The target was a Paenibacillus protein annotated as containing the C-terminal domain of the RNA polymerase alpha subunit, a domain best known in bacteria for contacting promoter DNA and transcription activators. The sequence studied may represent one domain of a longer chain.

Target sequence: MGSTFTATGTPLKYQFPMDEVYYKQSIYILASGSRRNPRSIARVLNALHDNGLRTIGDVLRTSLDDLLKLRNFGSTGQQILLELLENFGPGSNL

The site combined helical and loop surfaces. Its helices offered Val21, Tyr22, Tyr28, Ile29, Ala31, Pro38, Ile41, Ala42, Asn46, His49, Asp50, Asn87 and Phe88, so greasy and aromatic patches lay alongside a polar stretch ending in an acid. The loops contributed Lys24, Gln25, Ser26, Ser32, Gly33, Ser34, Arg54, Thr55, Gly89, Pro90 and Gly91, many of them small residues with accessible backbone.

The binder was an antibody Fv. The prefixes H: and L: mark its heavy and light chains, numbered sequentially along each chain; residues without a prefix belong to the target. A structure prediction model supplied both the complexes and the judgments of binding, and nothing was measured in the laboratory.

Starting binder sequence, VH then VL: VH: EVQLQQSGAELVRAGSSVKMSCKASGYTFTLYPINWVKQRPGQGLEWIGYINPRKGDTKYNEKFKGKTTLTVDKSSSTAYMQLRSLTSEDSAVYFCARLPVSHPSPPLDYWGQGTTLTVSS VL: DIQMTQTTSSLSASLGDRVTISCRASQDIRKRLNWYQQKPDGTVSLLIYYASKLQSGVPSRFSGSGSGTDYSLTISNLEQEDIATYFCQQYFDILWTFGGGTKLEIK

Computed backbone of the complex, before any changes:
């Protein structure tokens, strides 16, 4: 069978739509409201930041496939990140 | 111009409660979490916690759970901190500070002027 | 909890001097460190974020460095307006903590 090519997957922004004003927000704000173990959240956010994914927009421009290529970031980290994005979602105003 | 205007100095009796305010202007209040920081004379700074006005969710330093309640009023762009069961150890200056939206790391980029709390016996 | 230690609580220096203020973390914080300035009137402002990045509007005589557990703030060509107390702060853990502060005075 042919060469293995890791295709760029669909950017996360299509799974987690949000107002572009949030794209410049620090990824560290994603911890807000999460019930996960604080150490696990900190580990995920620090790993994303070390890989140059420092704003929510940076994360939303990646794909699930690309996230698994990140240094010090595996499937557990991906699961936690997806949960943080889901919890963050567009908030109720008022 | 971003401003965080805090309520005036308070002199209160031990055992009572106090609620102080932090009114934001010059930016979209709901986009920026508000942090609270305690400073006792000669003691440096302690992070109390923050509130995200977007959904009202909070994170507290464990030392301040039970002592503090953080709330917001979106319609007035105001954050509040209530301290209960006051003792002399609560005498301090209390700051509110903003976590920026367009910053890739979480510094506290704008600080209020501080509210001085004096707890009398 | 991550403890942040500024061993020097007070420091005196002359105008024009180069001053270095140290901050040590109880564990590796991988540059998740900010520096703040508190003027004598109580006003607090951000100077440095992510250990070495200069906040917009801060004079270039301020610089930050360090990694792991050891960090420093350097003020070159000390000026009168630099009289202040300087605090480091880590954000590696969800529980954010500050150093005890270093008060800088001009001789």
């Amino acid at each position: 069978m042919g060469s293995t090519f890791t295709a760029t997957g669909t950017p996360l922004k299509y799974q987690f739509p949000m107002d572009e004003v949030y794209y410049k927000q620090s990824i560290y704000i994603l911890a807000s409201g999460s019930r996960r173990n604080p150490r696990s959240i900190a580990r995920v956010l620090n790993a994303l930041h070390d890989n140059g994914l420092r704003t929510i927009g940076d994360v939303l421009r990646t794909s699930l496939d690309d996230l698994l290529k990140l240094r010090n970031f595996g499937s557990t980290g991906q699961q936690i990140l997806l949960e943080l994005l889901e919890n963050f979602g567009p908030g109720s105003n008022l | 111009e971003v401003q965080l205007q805090q309520s005036g100095a308070e002199l209160v009796r031990a055992g009572s409660s106090v609620k102080m305010s932090c009114k934001a202007s010059g930016y979209t209040f709901t986009l920026y979490p508000i942090n609270w920081v305690k400073q006792r004379p000669g003691q440096g700074l302690e992070w109390i916690g923050y509130i995200n006005p977007r959904k009202g969710d909070t994170k507290y330093n464990e030392k301040f759970k039970g002592k503090t309640t953080l709330t917001v009023d979106k319609s007035s762009s105001t954050a509040y901190m209530q301290l209960r069961s006051l003792t002399s150890e609560d005498s301090a200056v209390y700051f509110c500070a903003r976590l920026p939206v367009s910053h890739p790391s979480p510094p506290l980029d704008y600080w209020g002027q501080g509210t001085t709390l004096t707890v009398s016996s | 909890d991550i403890q942040m230690t500024q061993t020097t609580s007070s420091l005196s220096a002359s105008l024009g001097d180069r001053v270095t203020i140290s901050c040590r973390a109880s564990q590796d914080i991988r540059k998740r460190l900010n520096w703040y300035q508190q003027k004598p009137d109580g006003t607090v402002s951000l100077l440095i974020y992510y250990a070495s990045k200069l906040q917009s509007g801060v004079p270039s005589r301020f610089s930050g460095s360090g990694s792991g557990t050891d960090y420093s703030l350097t003020i070159s060509n000390l000026e009168q307006e630099d009289i202040a107390t300087y605090f480091c702060q880590q954000y590696f853990d969800i529980l954010w903590t500050f150093g005890g502060g270093t008060k800088l005075e001009i001789k």

In the starting model, the heavy chain covered the Val21 to Ser34 region and reached Phe88, while the light chain covered Asn46, His49 and Asp50, with L:Ile94 on Pro38 and Ile41. Each variant below was built on the incumbent, the best design up to that point.

The first variant carried the mutation H:P107S, in CDR-H3. Judged against the running best, H:P107S conferred improved predicted binding to the target, and it became part of the incumbent. Neither H:Pro107 nor H:Ser107 held a steady target contact, so any benefit was probably indirect. Elsewhere, H:Tyr32 now packed on Gln25, H:Pro104 packed on Ser26, and the side chain of H:Arg54 gained a hydrogen bond to the backbone of Pro90, while H:Val101 lost its packing on Gln25.

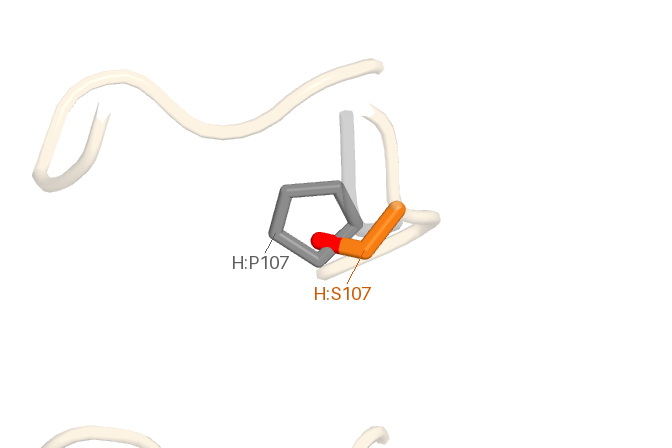
H:P107S in close-up, with the old side chain in gray and the new one in orange; no target residue, which would be blue, is close enough to be drawn. Only one of the repeated predictions is pictured each time, with dashes for its possible hydrogen bonds; the description keeps to bonds found in a majority of the models.

The next variant, L:R32H, altered CDR-L1. Per the model, L:R32H probably lowers affinity for the target by a large margin, and the incumbent was kept. L:Arg32 had formed a salt bridge with Asp50, hydrogen-bonded to Tyr28, Asn46 and His49 and to the backbone of Asn46, and packed on Asn46 and His49. With histidine, the model could not place the binder with confidence, so there were no reliable new contacts to compare. Histidine is smaller and often uncharged near neutral pH, which may make it a poor partner for Asp50.

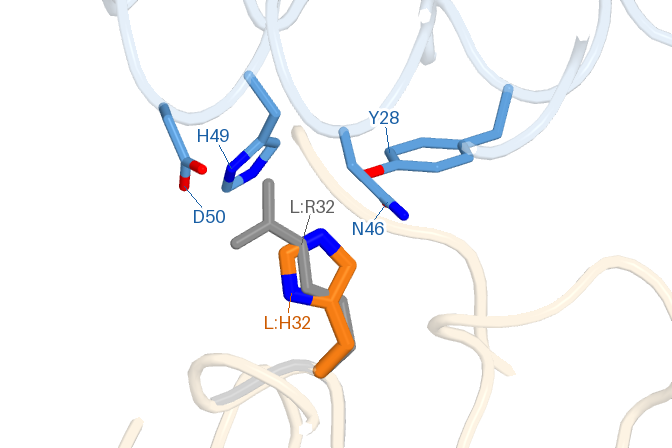
L:R32H laid onto the earlier design's pose, with target residues Tyr28, Asn46, His49 and Asp50.

L:F92T followed, in CDR-L3. For binding to the target, L:F92T was predicted to be severely harmful, and it was not carried forward. L:Phe92 had packed its ring on Asn46 while its backbone hydrogen-bonded to the same residue. The threonine variant gave no trustworthy placement. Threonine has no aromatic ring and less surface to bury, a plausible reason for the loss.

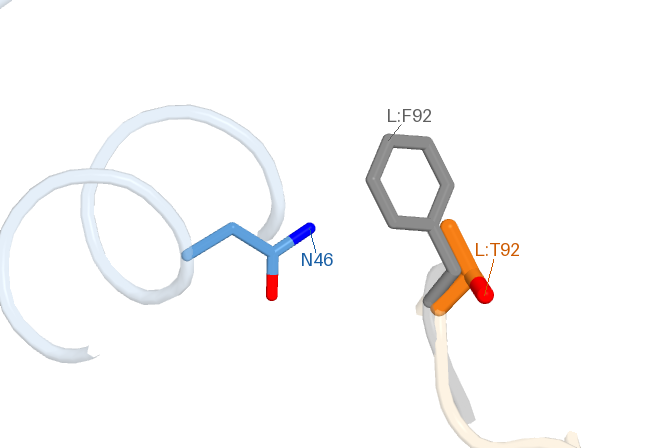
L:F92T in close-up, with target residue Asn46.

L:R32N returned to the CDR-L1 arginine. Judged against the running best, L:R32N conferred greatly diminished predicted binding to the target, leaving the incumbent unchanged. The arginine's contacts with Tyr28, Asn46, His49 and Asp50 were again at stake, and again the modelled complex was too uncertain to read. Asparagine is polar but shorter and neutral, so it could not have replaced the salt bridge with Asp50; that probably mattered.

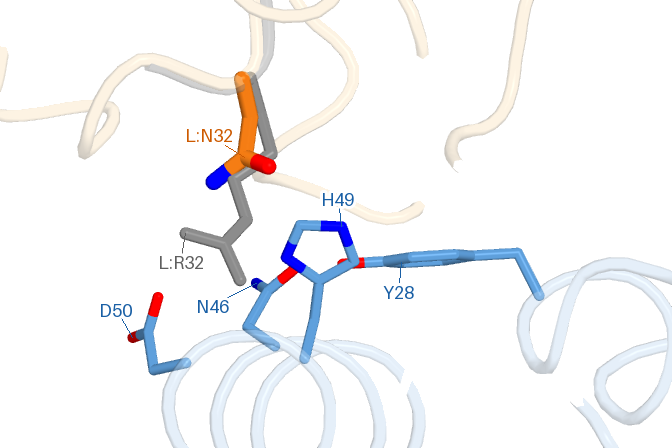
L:R32N laid onto the earlier design's pose, with target residues Tyr28, Asn46, His49 and Asp50.

One position earlier in the same loop, the mutation was L:K31Y. Per the model, L:K31Y probably boosts affinity for the target, and it joined H:P107S in the incumbent. Neither L:Lys31 nor L:Tyr31 held a steady contact with the target, and no other contact was seen to change. The contacts therefore leave this gain unexplained.

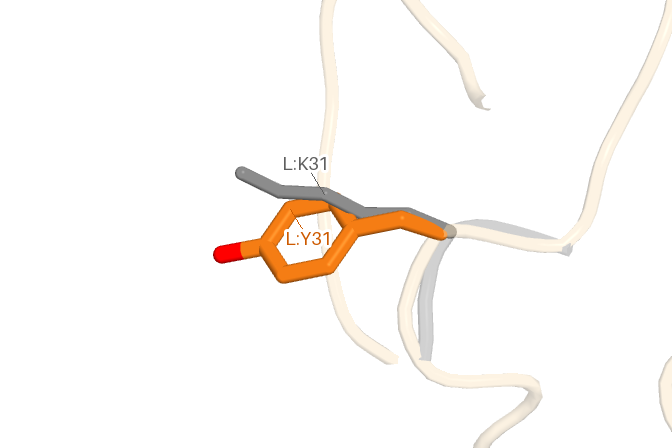
L:K31Y in close-up; no target residue is close enough to be drawn.

In CDR-H3, the mutation H:P106G was tried. For binding to the target, H:P106G was predicted to be strongly harmful, and the incumbent stood. H:Pro106 had packed on Tyr28, whereas H:Gly106 made only marginal contact there. The backbone hydrogen bond from nearby H:Pro104 to Ser26 also disappeared. Glycine has no side chain with which to cover an aromatic residue, which probably accounts for at least part of the loss.

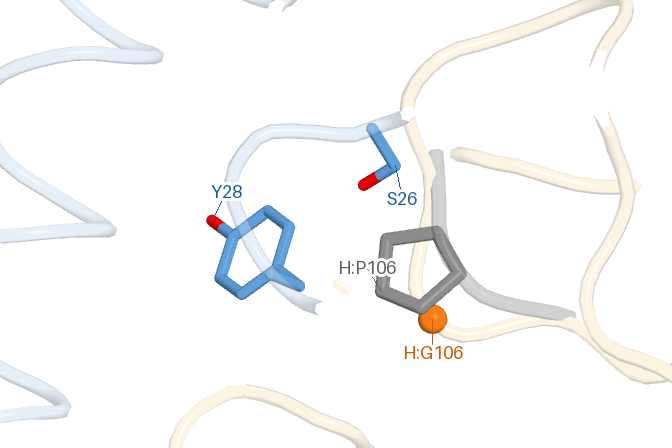
H:P106G in close-up, with target residues Ser26 and Tyr28.

H:P33L changed CDR-H1, where H:Pro33 lay against Ile29. Judged against the running best, H:P33L conferred diminished predicted binding to the target, and it was set aside. H:Leu33 still packed on Ile29, so the apolar contact itself survived. Around it, H:Asn52 gained a hydrogen bond to Ser32, but H:Tyr50 lost the one from its side chain to the backbone of Ser32. This exchange of polar contacts does not clearly explain the decline.

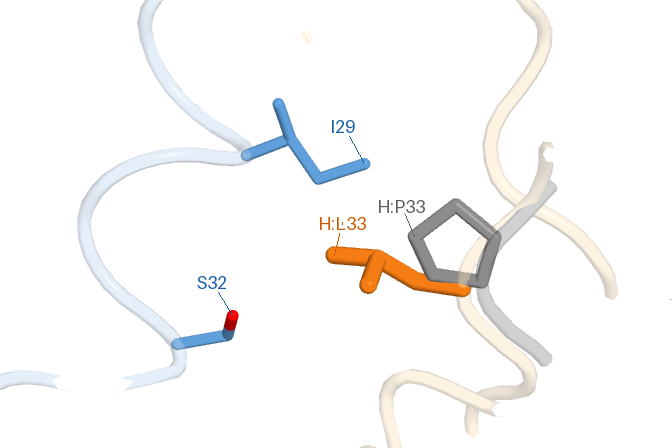
H:P33L in close-up, with target residues Ile29 and Ser32.

L:R30Y exchanged the other arginine of CDR-L1. Per the model, L:R30Y probably lowers affinity for the target substantially, so L:Arg30 was retained. That arginine had formed a salt bridge with Asp50; the tyrosine made no steady target contact. H:Lys59 also stopped packing on Ser32, and L:Arg32 lost its hydrogen bond to Tyr28. A neutral tyrosine cannot form a salt bridge with an acid, the likeliest reason for the drop.

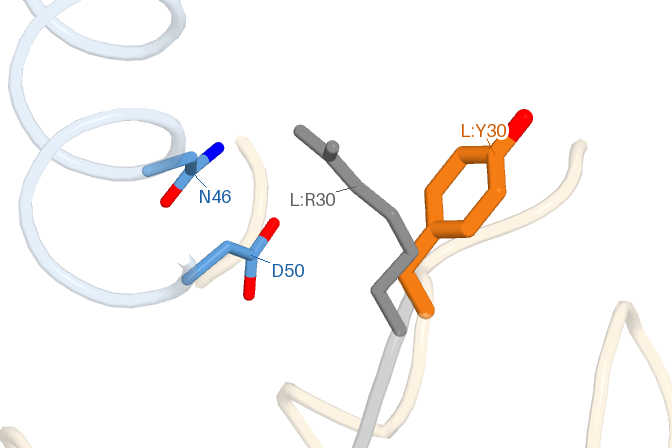
L:R30Y in close-up, with target residues Asn46 and Asp50.

H:R54K, in CDR-H2, exchanged one basic residue for another. For binding to the target, H:R54K was predicted to be inconsequential, and the incumbent kept its arginine. H:Arg54 had packed on Tyr22, Phe88 and Gly91 while its side chain hydrogen-bonded to the backbone of Phe88, Gly89 and Pro90. H:Lys54 preserved all of the packing and the bonds to Phe88 and Pro90, losing only that to Gly89. A long, positively charged side chain seemed sufficient here.

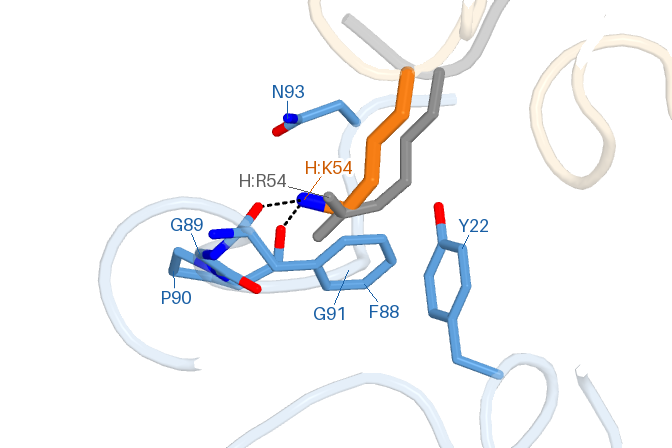
H:R54K in close-up, with target residues Tyr22, Phe88, Gly89, Pro90, Gly91 and Asn93.

L:F92N placed a polar side chain at the CDR-L3 phenylalanine. Judged against the running best, L:F92N conferred far weaker predicted binding to the target, and the phenylalanine stayed. This time the pose could be read: the backbone hydrogen bond to Asn46 remained, but the packing on Asn46 was gone. L:Arg32 also lost its hydrogen bonds to Tyr28 and His49. The backbone bond was evidently not enough in the model, and the missing aromatic surface probably contributed.

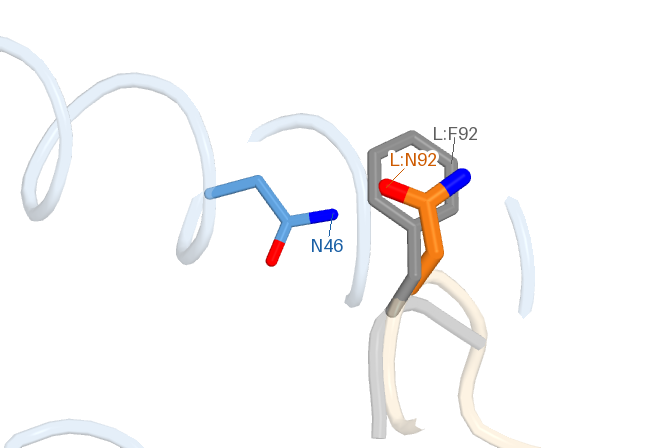
L:F92N in close-up, with target residue Asn46.

L:R32G removed the side chain at light-chain position 32 altogether. Per the model, L:R32G probably lowers affinity for the target dramatically, and the incumbent was unaltered. None of the arginine's contacts with Tyr28, Asn46, His49 or Asp50 could be confirmed in a new form, since the predicted placement was unreliable. Glycine offers neither charge nor side-chain hydrogen bonds, consistent with the result.

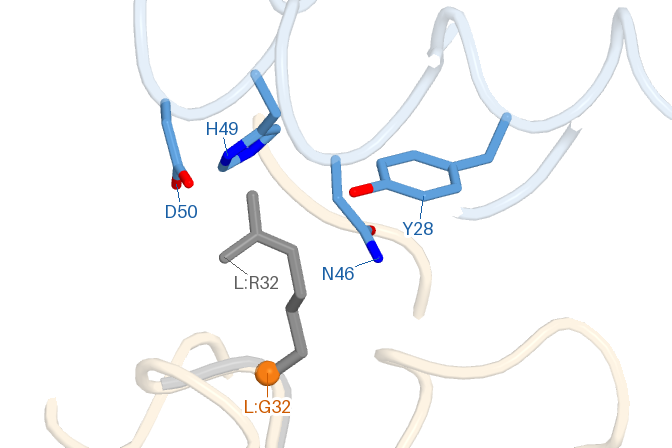
L:R32G laid onto the earlier design's pose, with target residues Tyr28, Asn46, His49 and Asp50.

L:R32K kept the positive charge at that position. For binding to the target, L:R32K was predicted to be harmful, though less so than histidine, asparagine or glycine, and it was not adopted. H-bonds aside, much was preserved: L:Lys32 kept the salt bridge with Asp50 and packed on Asn46 and His49. The hydrogen bonds to Tyr28, Asn46 and His49 were lost. Charge thus appeared to do part of the work, with arginine's richer hydrogen bonding probably supplying more.

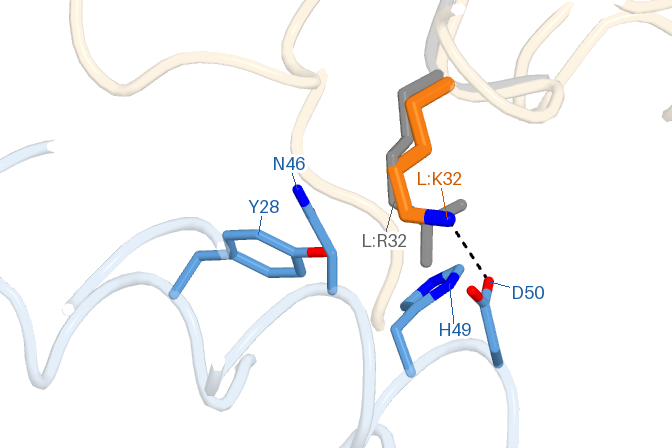
L:R32K in close-up, with target residues Tyr28, Asn46, His49 and Asp50.

L:R32H was then repeated, now in the presence of L:Y31. Judged against the running best, L:R32H conferred severely diminished predicted binding to the target, and arginine remained. As before, no dependable pose emerged, so the new tyrosine next door had not made histidine acceptable. The earlier inference still fits: histidine is a weaker substitute for a charged arginine facing Asp50.

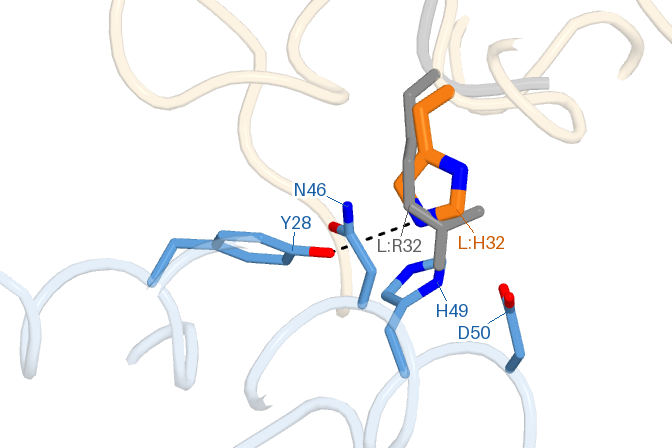
L:R32H in close-up on the updated incumbent, with target residues Tyr28, Asn46, His49 and Asp50.

L:Y50D moved to CDR-L2, replacing an aromatic residue with an acid. Per the model, L:Y50D probably boosts affinity for the target, and it was added to H:P107S and L:K31Y in the incumbent. L:Tyr50 had packed on His49; L:Asp50 made no steady target contact. L:Ile94 gained packing on Ile41, but L:Lys53 now sat near Arg54, a pairing of like charges that should be unfavorable. The contacts do not settle why the exchange helped.

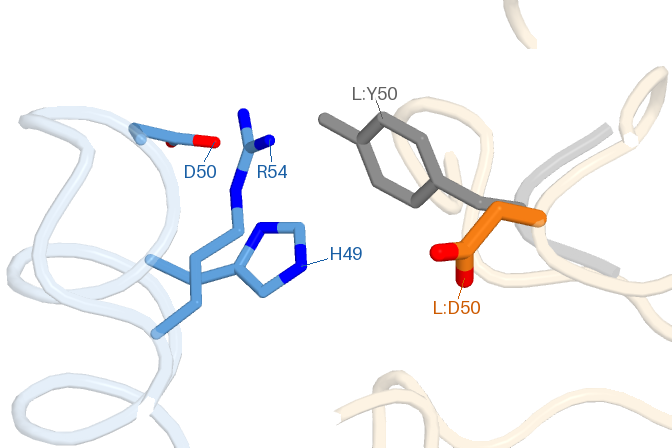
L:Y50D in close-up, with target residues His49, Asp50 and Arg54.

H:H103N was a mutation in CDR-H3. For binding to the target, H:H103N was predicted to be inconsequential, and histidine was retained. Neither residue held a steady contact with the target, which fits the absence of an effect.

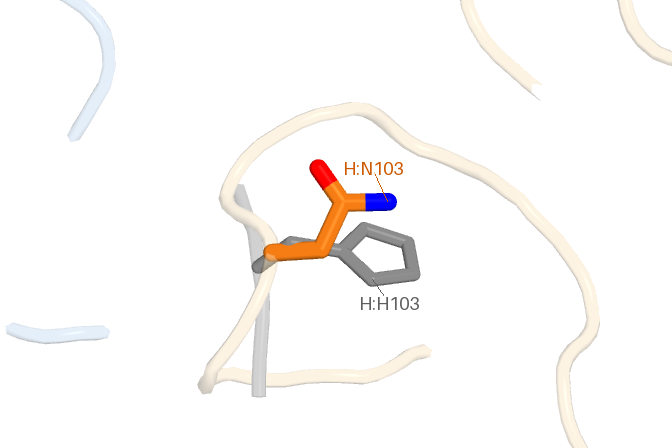
H:H103N in close-up; no target residue is close enough to be drawn.

L:D93V put an apolar side chain in CDR-L3. Judged against the running best, L:D93V conferred no real change in predicted binding to the target, and the incumbent stood. L:Asp93 had made only a glancing contact with Ala42, whereas L:Val93 packed on Pro38, Arg39 and Ala42. H:Tyr32 and H:Pro104 also gained packing, on Gln25 and Ser26, and L:Gln27 a hydrogen bond to Arg39. Against this, H:Leu31 lost its backbone hydrogen bond to Gln25, and H:Arg54 lost its hydrogen bond to the backbone of Pro90 and its packing on Gly91. The gains and losses may have offset one another.

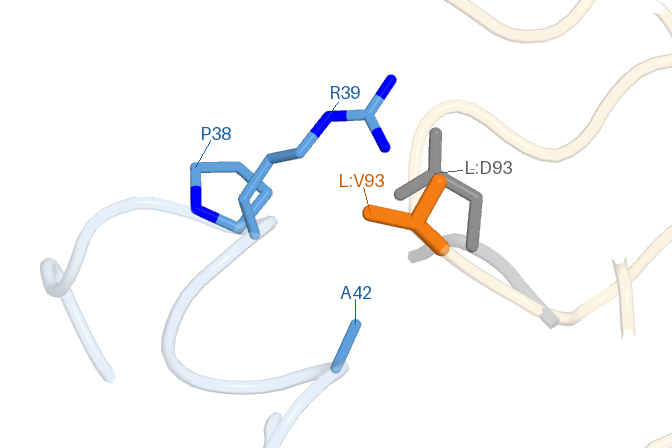
L:D93V in close-up, with target residues Pro38, Arg39 and Ala42.

The overall best design was therefore the incumbent carrying H:P107S, L:K31Y and L:Y50D. It was predicted to bind far better than the starting antibody, with a confidently modelled interface.

Final binder sequence, VH then VL: VH: EVQLQQSGAELVRAGSSVKMSCKASGYTFTLYPINWVKQRPGQGLEWIGYINPRKGDTKYNEKFKGKTTLTVDKSSSTAYMQLRSLTSEDSAVYFCARLPVSHPSPSLDYWGQGTTLTVSS VL: DIQMTQTTSSLSASLGDRVTISCRASQDIRYRLNWYQQKPDGTVSLLIYDASKLQSGVPSRFSGSGSGTDYSLTISNLEQEDIATYFCQQYFDILWTFGGGTKLEIK

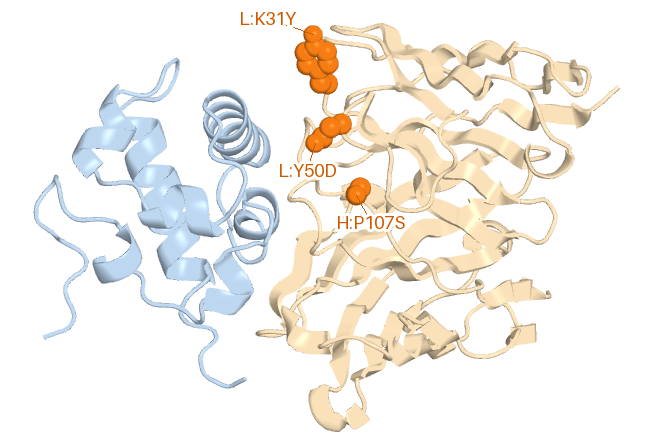
The whole final complex, with the target in pale blue, the binder in pale orange and the side chains that differ from the start as orange spheres.

What the predictions favor for this target is, first, a basic light-chain loop facing Asp50. Position L:32 wanted arginine: lysine kept the charge but fell short, and histidine, asparagine and glycine fared much worse. L:30 also favored arginine over tyrosine. Beside them, L:92 favored phenylalanine, as neither threonine nor asparagine could stand in for it on Asn46.

On the heavy chain, H:Pro106 against Tyr28 was worth keeping in preference to glycine, and H:Pro33 against Ile29 in preference to leucine, though the reason for the latter is unclear. H:54 needed a long basic side chain to reach Tyr22, Phe88 and the neighboring loop backbone, and arginine and lysine served about equally. H:103 and L:93 tolerated the changes tried.

The three gains, at H:107, L:31 and L:50, came from residues without steady target contacts of their own, so they are better treated as observations than as rules. The predictions advise against removing charge opposite Asp50 or stripping the apolar cover from Tyr28 and Asn46. The closeness of L:Lys53 to Arg54 remains a possible weakness, one that no variant tested directly.